# Mutating a nanobody against a CRAL-TRIO domain-containing protein

The target was a CRAL-TRIO domain-containing protein from Euteleosteomorpha.

Target sequence: MSVLEPFLRVLSHGGYYGDGMNDIIVFSSCYLPANSLENYQYVMDNLFRYVVGTLELMVTENYVIVYLCAGGQKDKVPGIGWLRECYTTIDRRLRKNLKGFYVVHPTWYIKALITIIKPFISSKFSRKLQFVDSLQDLSHLIPTEHVQIPDCVRQYDQKLSR

Starting nanobody, numbered sequentially rather than by an antibody scheme: QVQLQESGGGLVQPGGSLRLSCAASGSIPSNYVMGWYRQAPGKQREPVAISLSVSLGFYAEPVKGRFTISRDNAQNKVYLQMNSLKPEDTAVYYCWLLQVETLRESWGQGTQVTVSS

Folding the sequences together gives this model.
Amino acid sequence: MSVLEPFLRVLSHGGYYGDGMNDIIVFSSCYLPANSLENYQYVMDNLFRYVVGTLELMVTENYVIVYLCAGGQKDKVPGIGWLRECYTTIDRRLRKNLKGFYVVHPTWYIKALITIIKPFISSKFSRKLQFVDSLQDLSHLIPTEHVQIPDCVRQYDQKLSR
Amino acid sequence: QVQLQESGGGLVQPGGSLRLSCAASGSIPSNYVMGWYRQAPGKQREPVAISLSVSLGFYAEPVKGRFTISRDNAQNKVYLQMNSLKPEDTAVYYCWLLQVETLRESWGQGTQVTVSS
């Protein structure tokens, strides 16, 4: 029950845009448990319930998801089963109001998975997916002034840009 | 339901080459991809390469340019050609299959690759 407390920052609210009609929901890979964690599977199962339940409470109308992949940390990538359940839940329960899904600093693995699955997921969901290579590019898509960008993401982005 | 069997591992000197093979059998789905993961001692299992088509694939950065993944759709096999091997490539290599429509995974038992002088 408190076992999740170190990881609750994985999901955050980044403010609103479009006359207050669009919530900005941020998912940060940096804050995921390392897969070497004792009781990792138990923690990830409960984290899934937290993410889905909190997402349902955070959104009031339309929303976008900002998936911060930065670091590409090998030990902080959720298993495919976990990602499958997230996609299924969002597509079945939350898709209608989802306006964009921005995958920021995608790793080779995330790019591979999305490329492979895209023909087999709903076209309505797949049209909302965008790869975003920099925080500057992200700022052209949504206002980022209230998005709490983790230090690890900011440092990674600075090394890419000149 | 799907069984995966690896072969081709072994001991090799730095700079050498090995070719891993994996055969899928059992209830093979209509739409699937195959790939390779590895796990070094004391480290977490990590993806290495994923086959997109017969000759195209995605690669982890440390192996890009040195490893080549390919597949034989008729025999339901995937191969990993590993060239210019380094000691840091030492690991157990696992064959992996993803059923694309369900996103369900299947794993092989693993084959040891050891790169040492």
């Amino acid at each position: 029950m408190s076992v999740l407390e170190p990881f609750l920052r994985v999901l955050s609210h980044g403010g609103y845009y479009g006359d207050g009609m669009n919530d900005i929901i941020v998912f940060s890979s940096c804050y995921l448990p390392a897969n070497s964690l004792e009781n990792y599977q138990y923690v990830m199962d409960n984290l899934f319930r937290y993410v889905v339940g909190t997402l349902e409470l955070m959104v009031t109308e339309n929303y976008v998801i900002v998936y911060l992949c930065a670091g590409g940390q090998k030990d902080k990538v959720p298993g495919i089963g976990w990602l499958r359940e997230c996609y299924t839940t969002i597509d079945r329960r939350l898709r209608k109001n989802l306006k964009g899904f921005y995958v920021v600093h995608p790793t080779w693995y995330i790019k591979a998975l999305i490329t492979i699955i895209k023909p087999f997921i709903s076209s309505k969901f797949s049209r909302k997916l965008q790869f975003v290579d920099s925080l500057q590019d992200l700022s052209h898509l949504i206002p980022t002034e209230h998005v709490q960008i983790p230090d690890c993401v900011r440092q990674y982005d600075q090394k890419l840009s000149r | 339901q799907v069984q995966l069997q690896e072969s081709g591992g072994g001991l090799v000197q730095p700079g050498g080459s090995l070719r891993l093979s994996c055969a899928a059998s059992g209830s093979i789905p209509s739409n699937y991809v195959m790939g390779w993961y590895r796990q070094a001692p004391g480290k977490q299992r990590e993806p290495v390469a994923i086959s997109l088509s017969v000759s195209l694939g995605f690669y982890a950065e440390p192996v890009k340019g040195r490893f080549t993944i390919s597949r034989d759709n008729a025999q339901n096999k995937v191969y990993l050609q590993m060239n210019s091997l380094k000691p840091e490539d030492t690991a157990v290599y696992y064959c992996w299959l993803l059923q694309v429509e369900t996103l369900r995974e299947s794993w092989g038992q693993g084959t040891q690759v050891t790169v040492s002088s």

All structures and outcomes here were computed predictions, untested by experiment.

## Trial 1: Glu105

Glutamate 105 in the binder's CDR3, which lay against the target's Ile80, was mutated to leucine. Introducing this mutation brought a large decline in predicted binding, and the starting design remained the baseline.

The variant could not be placed reliably on the target, so its contacts were unknown. Leucine might have seemed a natural partner for isoleucine, but the position may have needed a polar or acidic group, perhaps because the target's Arg84 was in the same area.

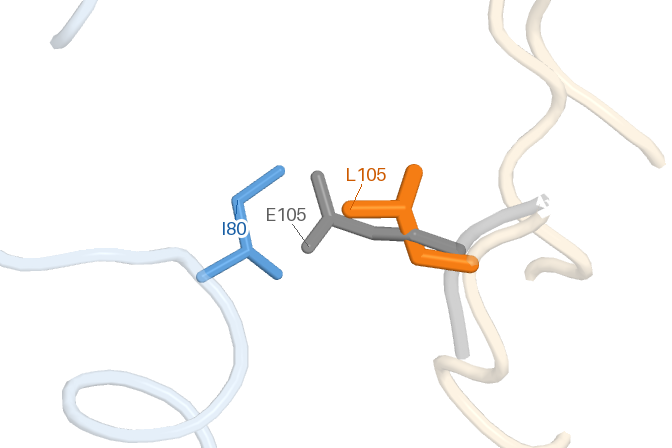
Glutamate 105 to leucine, overlaid on the earlier pose beside target Ile80, with the old side chain gray, the new one orange and the target blue. The close-ups each come from a single predicted structure, whose polar contacts are dashed; only those that persist from model to model count as bonds in the text.

## Trial 2: Ile50, Tyr59 and Thr102

This trial combined isoleucine 50 to valine and tyrosine 59 to tryptophan in CDR2 with threonine 102 to glycine in CDR3. Ile50 rested on the target's Trp108 and Tyr109, while Tyr59 only grazed its Trp108 and Thr102 its Arg84. With these installed, the nanobody was predicted to be a far inferior binder, and the baseline stood.

No dependable complex emerged. Lost packing at 50, added bulk at 59 or a more flexible CDR3 could each have contributed.

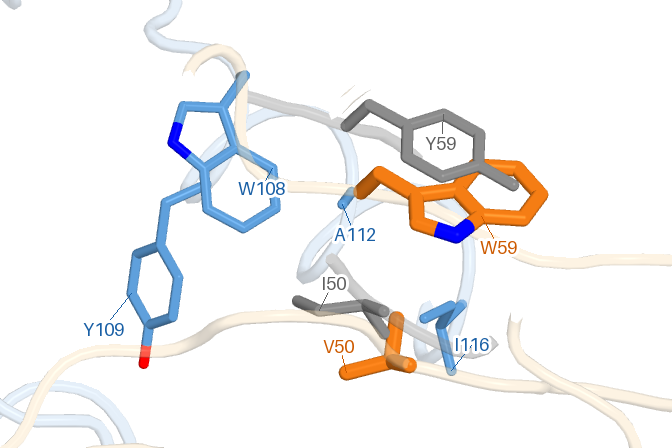
Isoleucine 50 to valine and tyrosine 59 to tryptophan, with target Trp108, Tyr109, Ala112 and Ile116.

## Trial 3: Ser55, Tyr59 and Glu105

The mutations were serine 55 to threonine and tyrosine 59 to phenylalanine in CDR2, and glutamate 105 to aspartate in CDR3. Ser55 had no consistent contact, Tyr59 brushed the target's Trp108, and Glu105 lay against its Ile80. The combination seemed to help predicted binding and became the baseline.

Thr55 stayed clear of the target, Phe59 still brushed Trp108, and Asp105 kept both the negative charge and the contact with Ile80. The binder's Trp96 lost its packing against Ile80. These contacts did not explain the gain, and no single mutation could be credited.

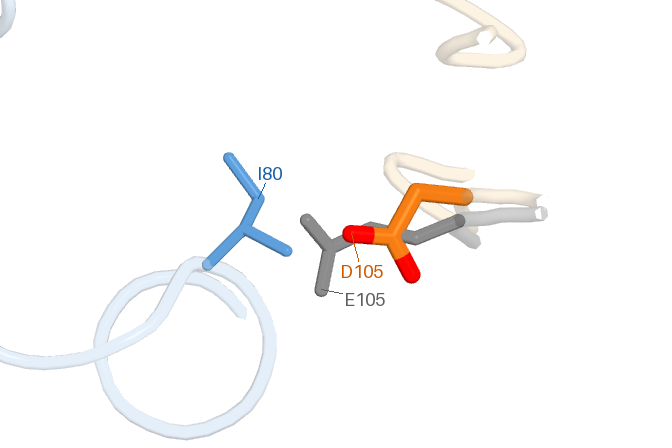
Glutamate 105 to aspartate, with target Ile80.

## Trial 4: Ile50

Isoleucine 50 to valine was tried alone, at the CDR2 position that rested on the target's Trp108 and Tyr109. Introducing it gave a steep drop in predicted binding, so the baseline kept Ile50.

The variant had no convincing bound position. Valine is also branched and hydrophobic but is a carbon shorter, which suggested that the aromatic rings needed a close fit to isoleucine's shape. This mutation alone could have accounted for the outcome of trial 2.

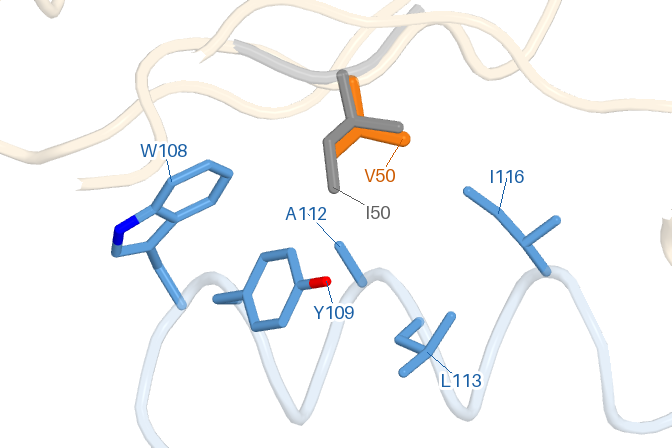
Isoleucine 50 to valine, with target Trp108, Tyr109, Ala112, Leu113 and Ile116.

## Trial 5: Arg104

Arginine 104 in CDR3 was mutated to glycine. It had leaned on the target's Arg84, bringing positive charges close together. With glycine installed, the nanobody was modelled as an inferior binder, and Arg104 stayed.

Gly104 made only faint contact with Arg84. Any relief from charge repulsion was apparently outweighed by lost packing or by the extra freedom that glycine gives a loop.

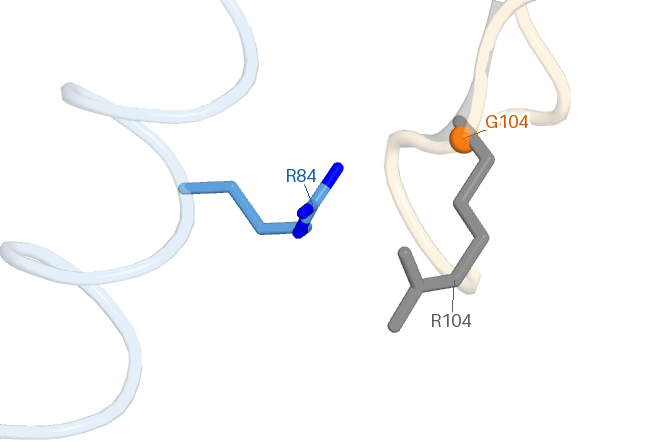
Arginine 104 to glycine, with target Arg84.

## Trial 6: Asn31

Asparagine 31 in CDR1, which sat against the target's Phe120, was mutated to tyrosine. The mutation seemed to hurt predicted binding and was dropped.

Tyr31 still sat against Phe120, so the contacts offered no clear explanation. Pairing aromatic rings did not by itself make a better interface.

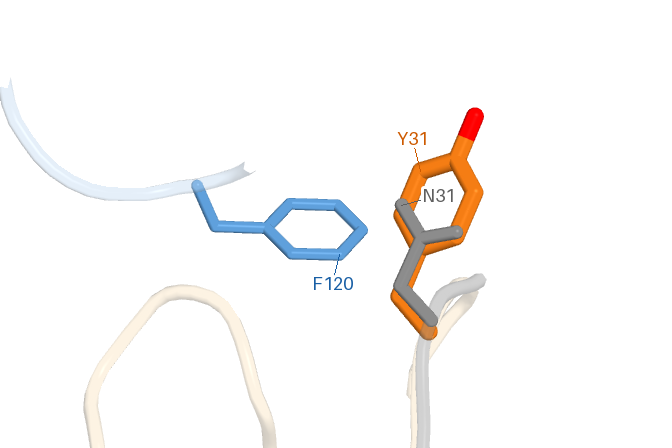
Asparagine 31 to tyrosine, with target Phe120.

## Trial 7: Phe58, Val100 and Thr102

Phenylalanine 58 to tryptophan in CDR2 came with valine 100 to lysine and threonine 102 to tryptophan in CDR3. Phe58 covered the target's Trp108, Ala112, Thr115 and Ile116. Val100 met its Ile116, Ile117 and Phe120, and Thr102 grazed its Arg84. Introducing the set produced a large fall in predicted binding, leaving the baseline unchanged.

No trustworthy arrangement of the chains was found. Placing a charged lysine against a hydrophobic helical surface was a plausible cause, although either tryptophan could also have crowded the interface.

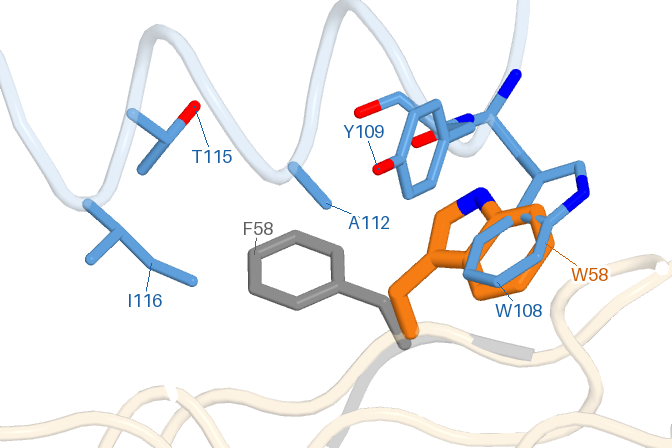
Phenylalanine 58 to tryptophan, overlaid on the earlier pose, with target Trp108, Tyr109, Ala112, Thr115 and Ile116.

## Trial 8: Phe58, Phe59 and Trp96

The mutations were phenylalanine 58 to leucine, phenylalanine 59 to leucine and, in CDR3, tryptophan 96 to methionine. Phe58 lay along the target's helix from Trp108 to Ile116, while Phe59 skimmed its Trp108 and Trp96 its Tyr109 and Leu113. With all three installed, the nanobody was predicted to be a much poorer binder, and none was kept.

Its placement was too uncertain to show contacts. Each mutation replaced a flat aromatic ring with a smaller side chain, so lost packing was a likely cause, but the effects could not be separated.

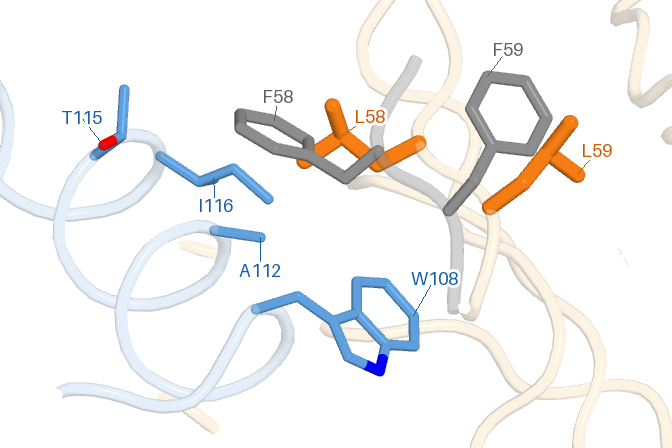
Phenylalanines 58 and 59 to leucine, with target Trp108, Ala112, Thr115 and Ile116.

## Trial 9: Val100

Valine 100 in CDR3, nestled against the target's Ile116, Ile117 and Phe120, was mutated to isoleucine. Introducing the extra carbon led to a decline in predicted binding, and the baseline retained valine.

Ile100 packed against Phe120 but no longer against Ile116 or Ile117, and the binder's neighbouring Glu101 lost its contact with Phe120. The larger side chain probably fitted the site less well and shifted the loop.

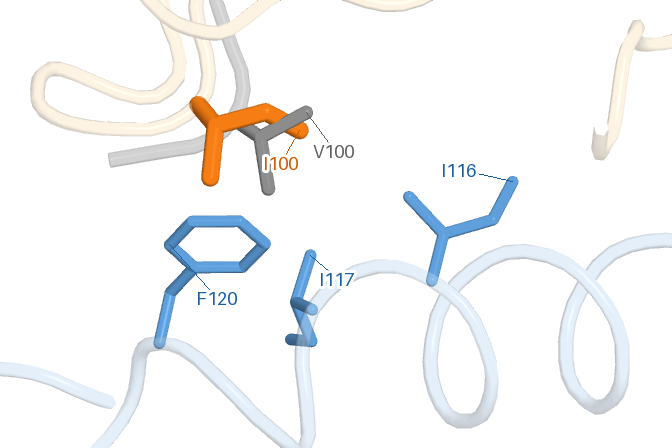
Valine 100 to isoleucine, with target Ile116, Ile117 and Phe120.

## Trial 10: Trp96

Tryptophan 96 in CDR3, in light contact with the target's Tyr109 and Leu113, was mutated to tyrosine. This seemed to hurt predicted binding severely, so Trp96 remained.

The variant lacked a reliable binding position. Such light contacts hardly explained so large an effect, but the broad tryptophan ring may have supported CDR3 in a way that tyrosine could not.

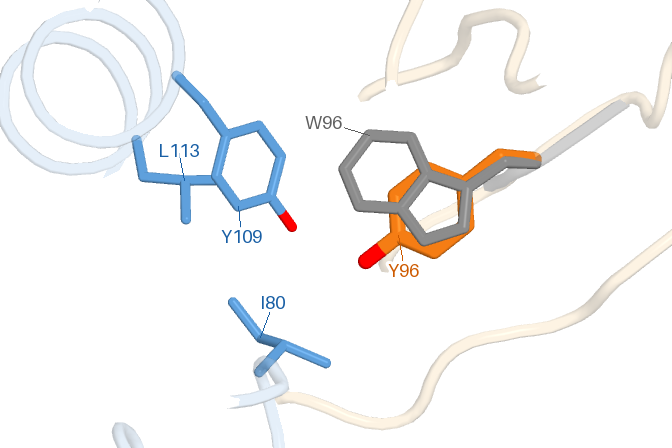
Tryptophan 96 to tyrosine, overlaid on the earlier pose, with target Ile80, Tyr109 and Leu113.

## Trial 11: Phe58, Phe59 and Asp105

Phenylalanine 58 to leucine and phenylalanine 59 to leucine were combined with aspartate 105 to tyrosine. Phe58 covered the target's Trp108, Ala112, Thr115 and Ile116, Phe59 brushed its Trp108, and Asp105 met its Ile80. With these installed, the nanobody was modelled as a far weaker binder, and the baseline held.

The complex could not be predicted with confidence. The leucine pair shared with trial 8 was a suspect, but so was removing the acid at 105, as in trial 1.

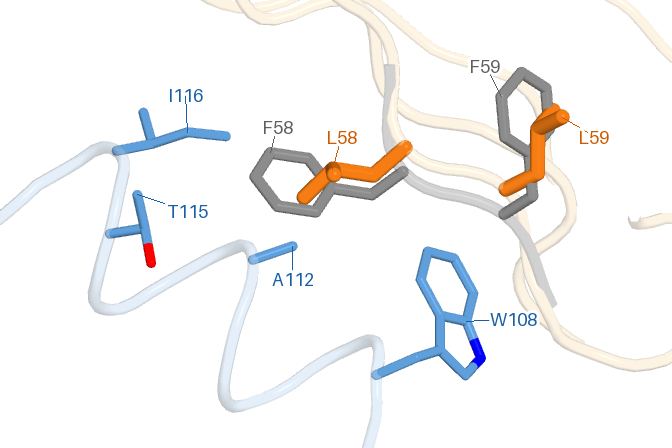
Phenylalanines 58 and 59 to leucine, overlaid on the earlier pose, with target Trp108, Ala112, Thr115 and Ile116.

## Trial 12: Ile50, Val100 and Asp105

This trial joined isoleucine 50 to valine, valine 100 to isoleucine and aspartate 105 to tyrosine. Ile50 touched the target's Trp108 and Tyr109, Val100 its Ile116, Ile117 and Phe120, and Asp105 its Ile80. Introducing them caused a sharp decline in predicted binding, and none was carried forward.

No reliable contacts could be read. The first two mutations had each been unfavorable alone, so the result said little about Tyr105 itself.

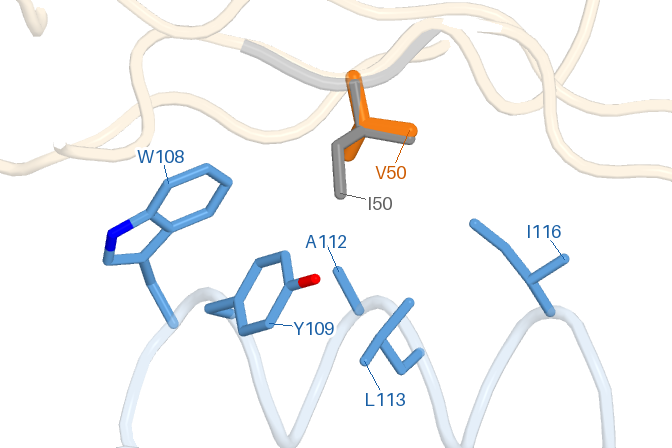
Isoleucine 50 to valine, overlaid on the earlier pose, with target Trp108, Tyr109, Ala112, Leu113 and Ile116.

## Trial 13: Ile50

Isoleucine 50 to leucine moved the branch point of the CDR2 side chain resting on the target's Trp108 and Tyr109, without changing its size. It seemed to do great harm to predicted binding and was discarded.

As with valine, no credible bound structure resulted. Hydrophobicity and volume were apparently insufficient here, and the fit probably depended on isoleucine's length and branching together.

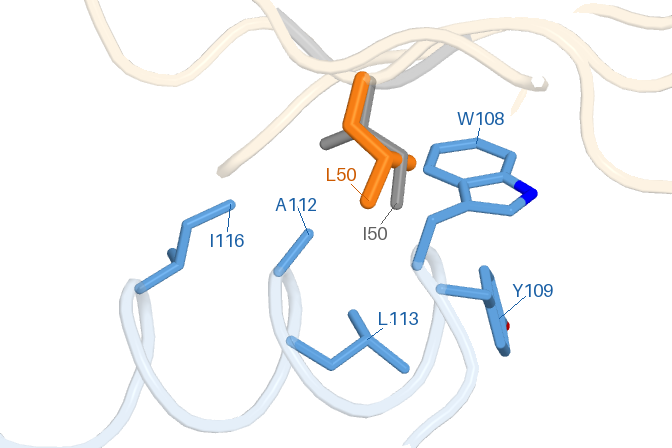
Isoleucine 50 to leucine, with target Trp108, Tyr109, Ala112, Leu113 and Ile116.

## Trial 14: Leu52

Leucine 52 in CDR2, which just reached the target's Ile116, was mutated to tyrosine. With tyrosine installed, the nanobody was predicted to be a greatly inferior binder, so the baseline kept leucine.

Its position on the target was unresolved. There may have been too little room beside the helix for a rigid ring, or no partner for its hydroxyl group.

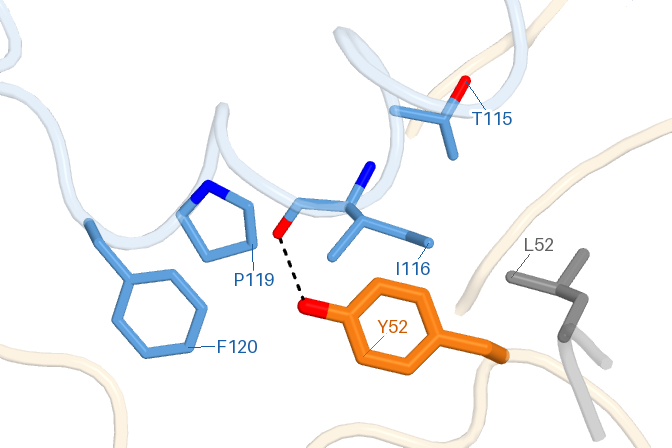
Leucine 52 to tyrosine, with target Thr115, Ile116, Pro119 and Phe120.

## Trial 15: Thr102

Threonine 102 in CDR3, which grazed the target's Arg84, was mutated to glutamate. Introducing it gave an improvement in predicted binding, and the variant became the baseline.

Glu102 still only grazed Arg84, while the binder's Trp96 regained its packing against the target's Ile80. No salt bridge appeared at 102, but a negative charge near the target's Arg84 and the binder's Arg104 may have eased their repulsion without sacrificing their packing.

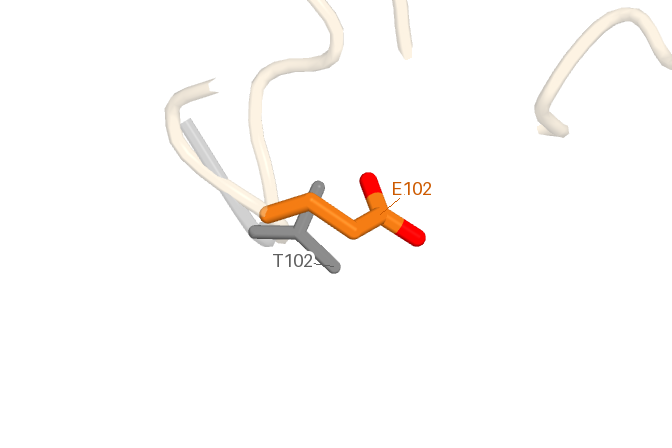
Threonine 102 to glutamate, with no target residue close enough to be drawn.

## Trial 16: Val33

Valine 33 in CDR1, which lay against the target's Ile116, was mutated to serine. The mutation seemed to help predicted binding and was kept.

Ser33 still lay against Ile116, so the contacts did not account for the gain. A smaller side chain may have let the surrounding loops settle more comfortably against the helix.

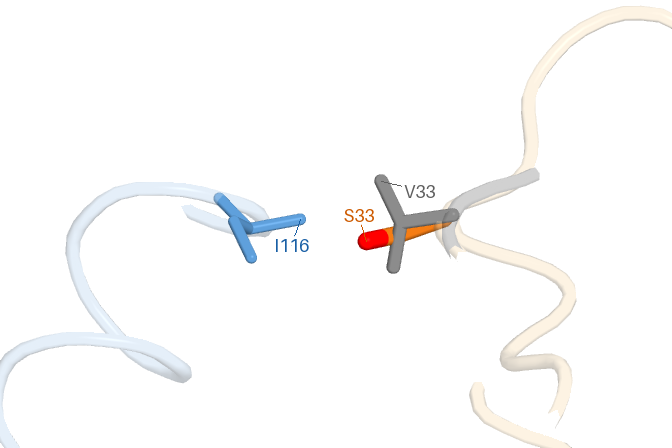
Valine 33 to serine, with target Ile116.

## The final design

The best design came from trial 16 and was predicted to bind far better than the start, with a confidently modelled interface. It carried valine 33 to serine, serine 55 to threonine, tyrosine 59 to phenylalanine, threonine 102 to glutamate and glutamate 105 to aspartate.

Final sequence: QVQLQESGGGLVQPGGSLRLSCAASGSIPSNYSMGWYRQAPGKQREPVAISLSVTLGFFAEPVKGRFTISRDNAQNKVYLQMNSLKPEDTAVYYCWLLQVEELRDSWGQGTQVTVSS

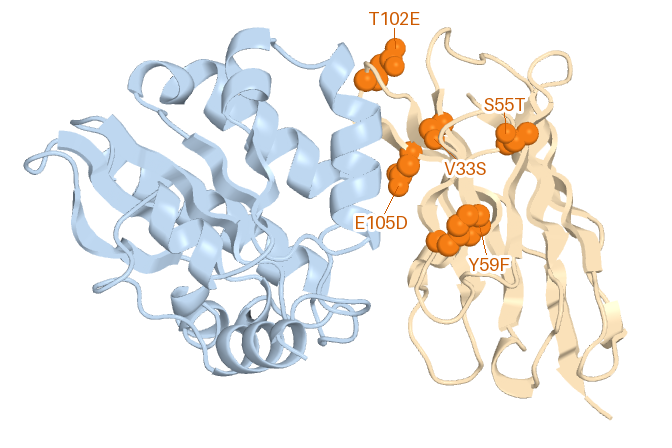
The final complex, with the target pale blue, the binder pale orange and side chains that differ from the start as orange spheres.

## What the target wanted from a binder

The predictions favored closely fitted hydrophobic side chains along the target's helical surface: Ile50 against its Trp108 and Tyr109, Trp96 against its Ile80 and Leu113, and Val100 against its Ile116, Ile117 and Phe120. The binder's Phe58 covered the target's Trp108, Ala112 and Thr115 and looked worth keeping, though it was never mutated alone.

Other contacts were present at both start and finish but went untested. In the binder's framework, Tyr37 hydrogen-bonded to the target's Tyr109, Pro47 met its Trp108 and Tyr109, and Glu46 formed a salt bridge with its Lys74. In CDR3, Leu103 made a backbone hydrogen bond to the target's Arg84.

Around this core, the predictions favored polar binder residues: asparagine at 31, a small serine at 33, and acids at 102 and 105 flanking a retained Arg104. They disfavored tyrosine at 31 or 52, glycine at 104, leucine at 105, and even the conservative substitutions tried at 50, 96 and 100.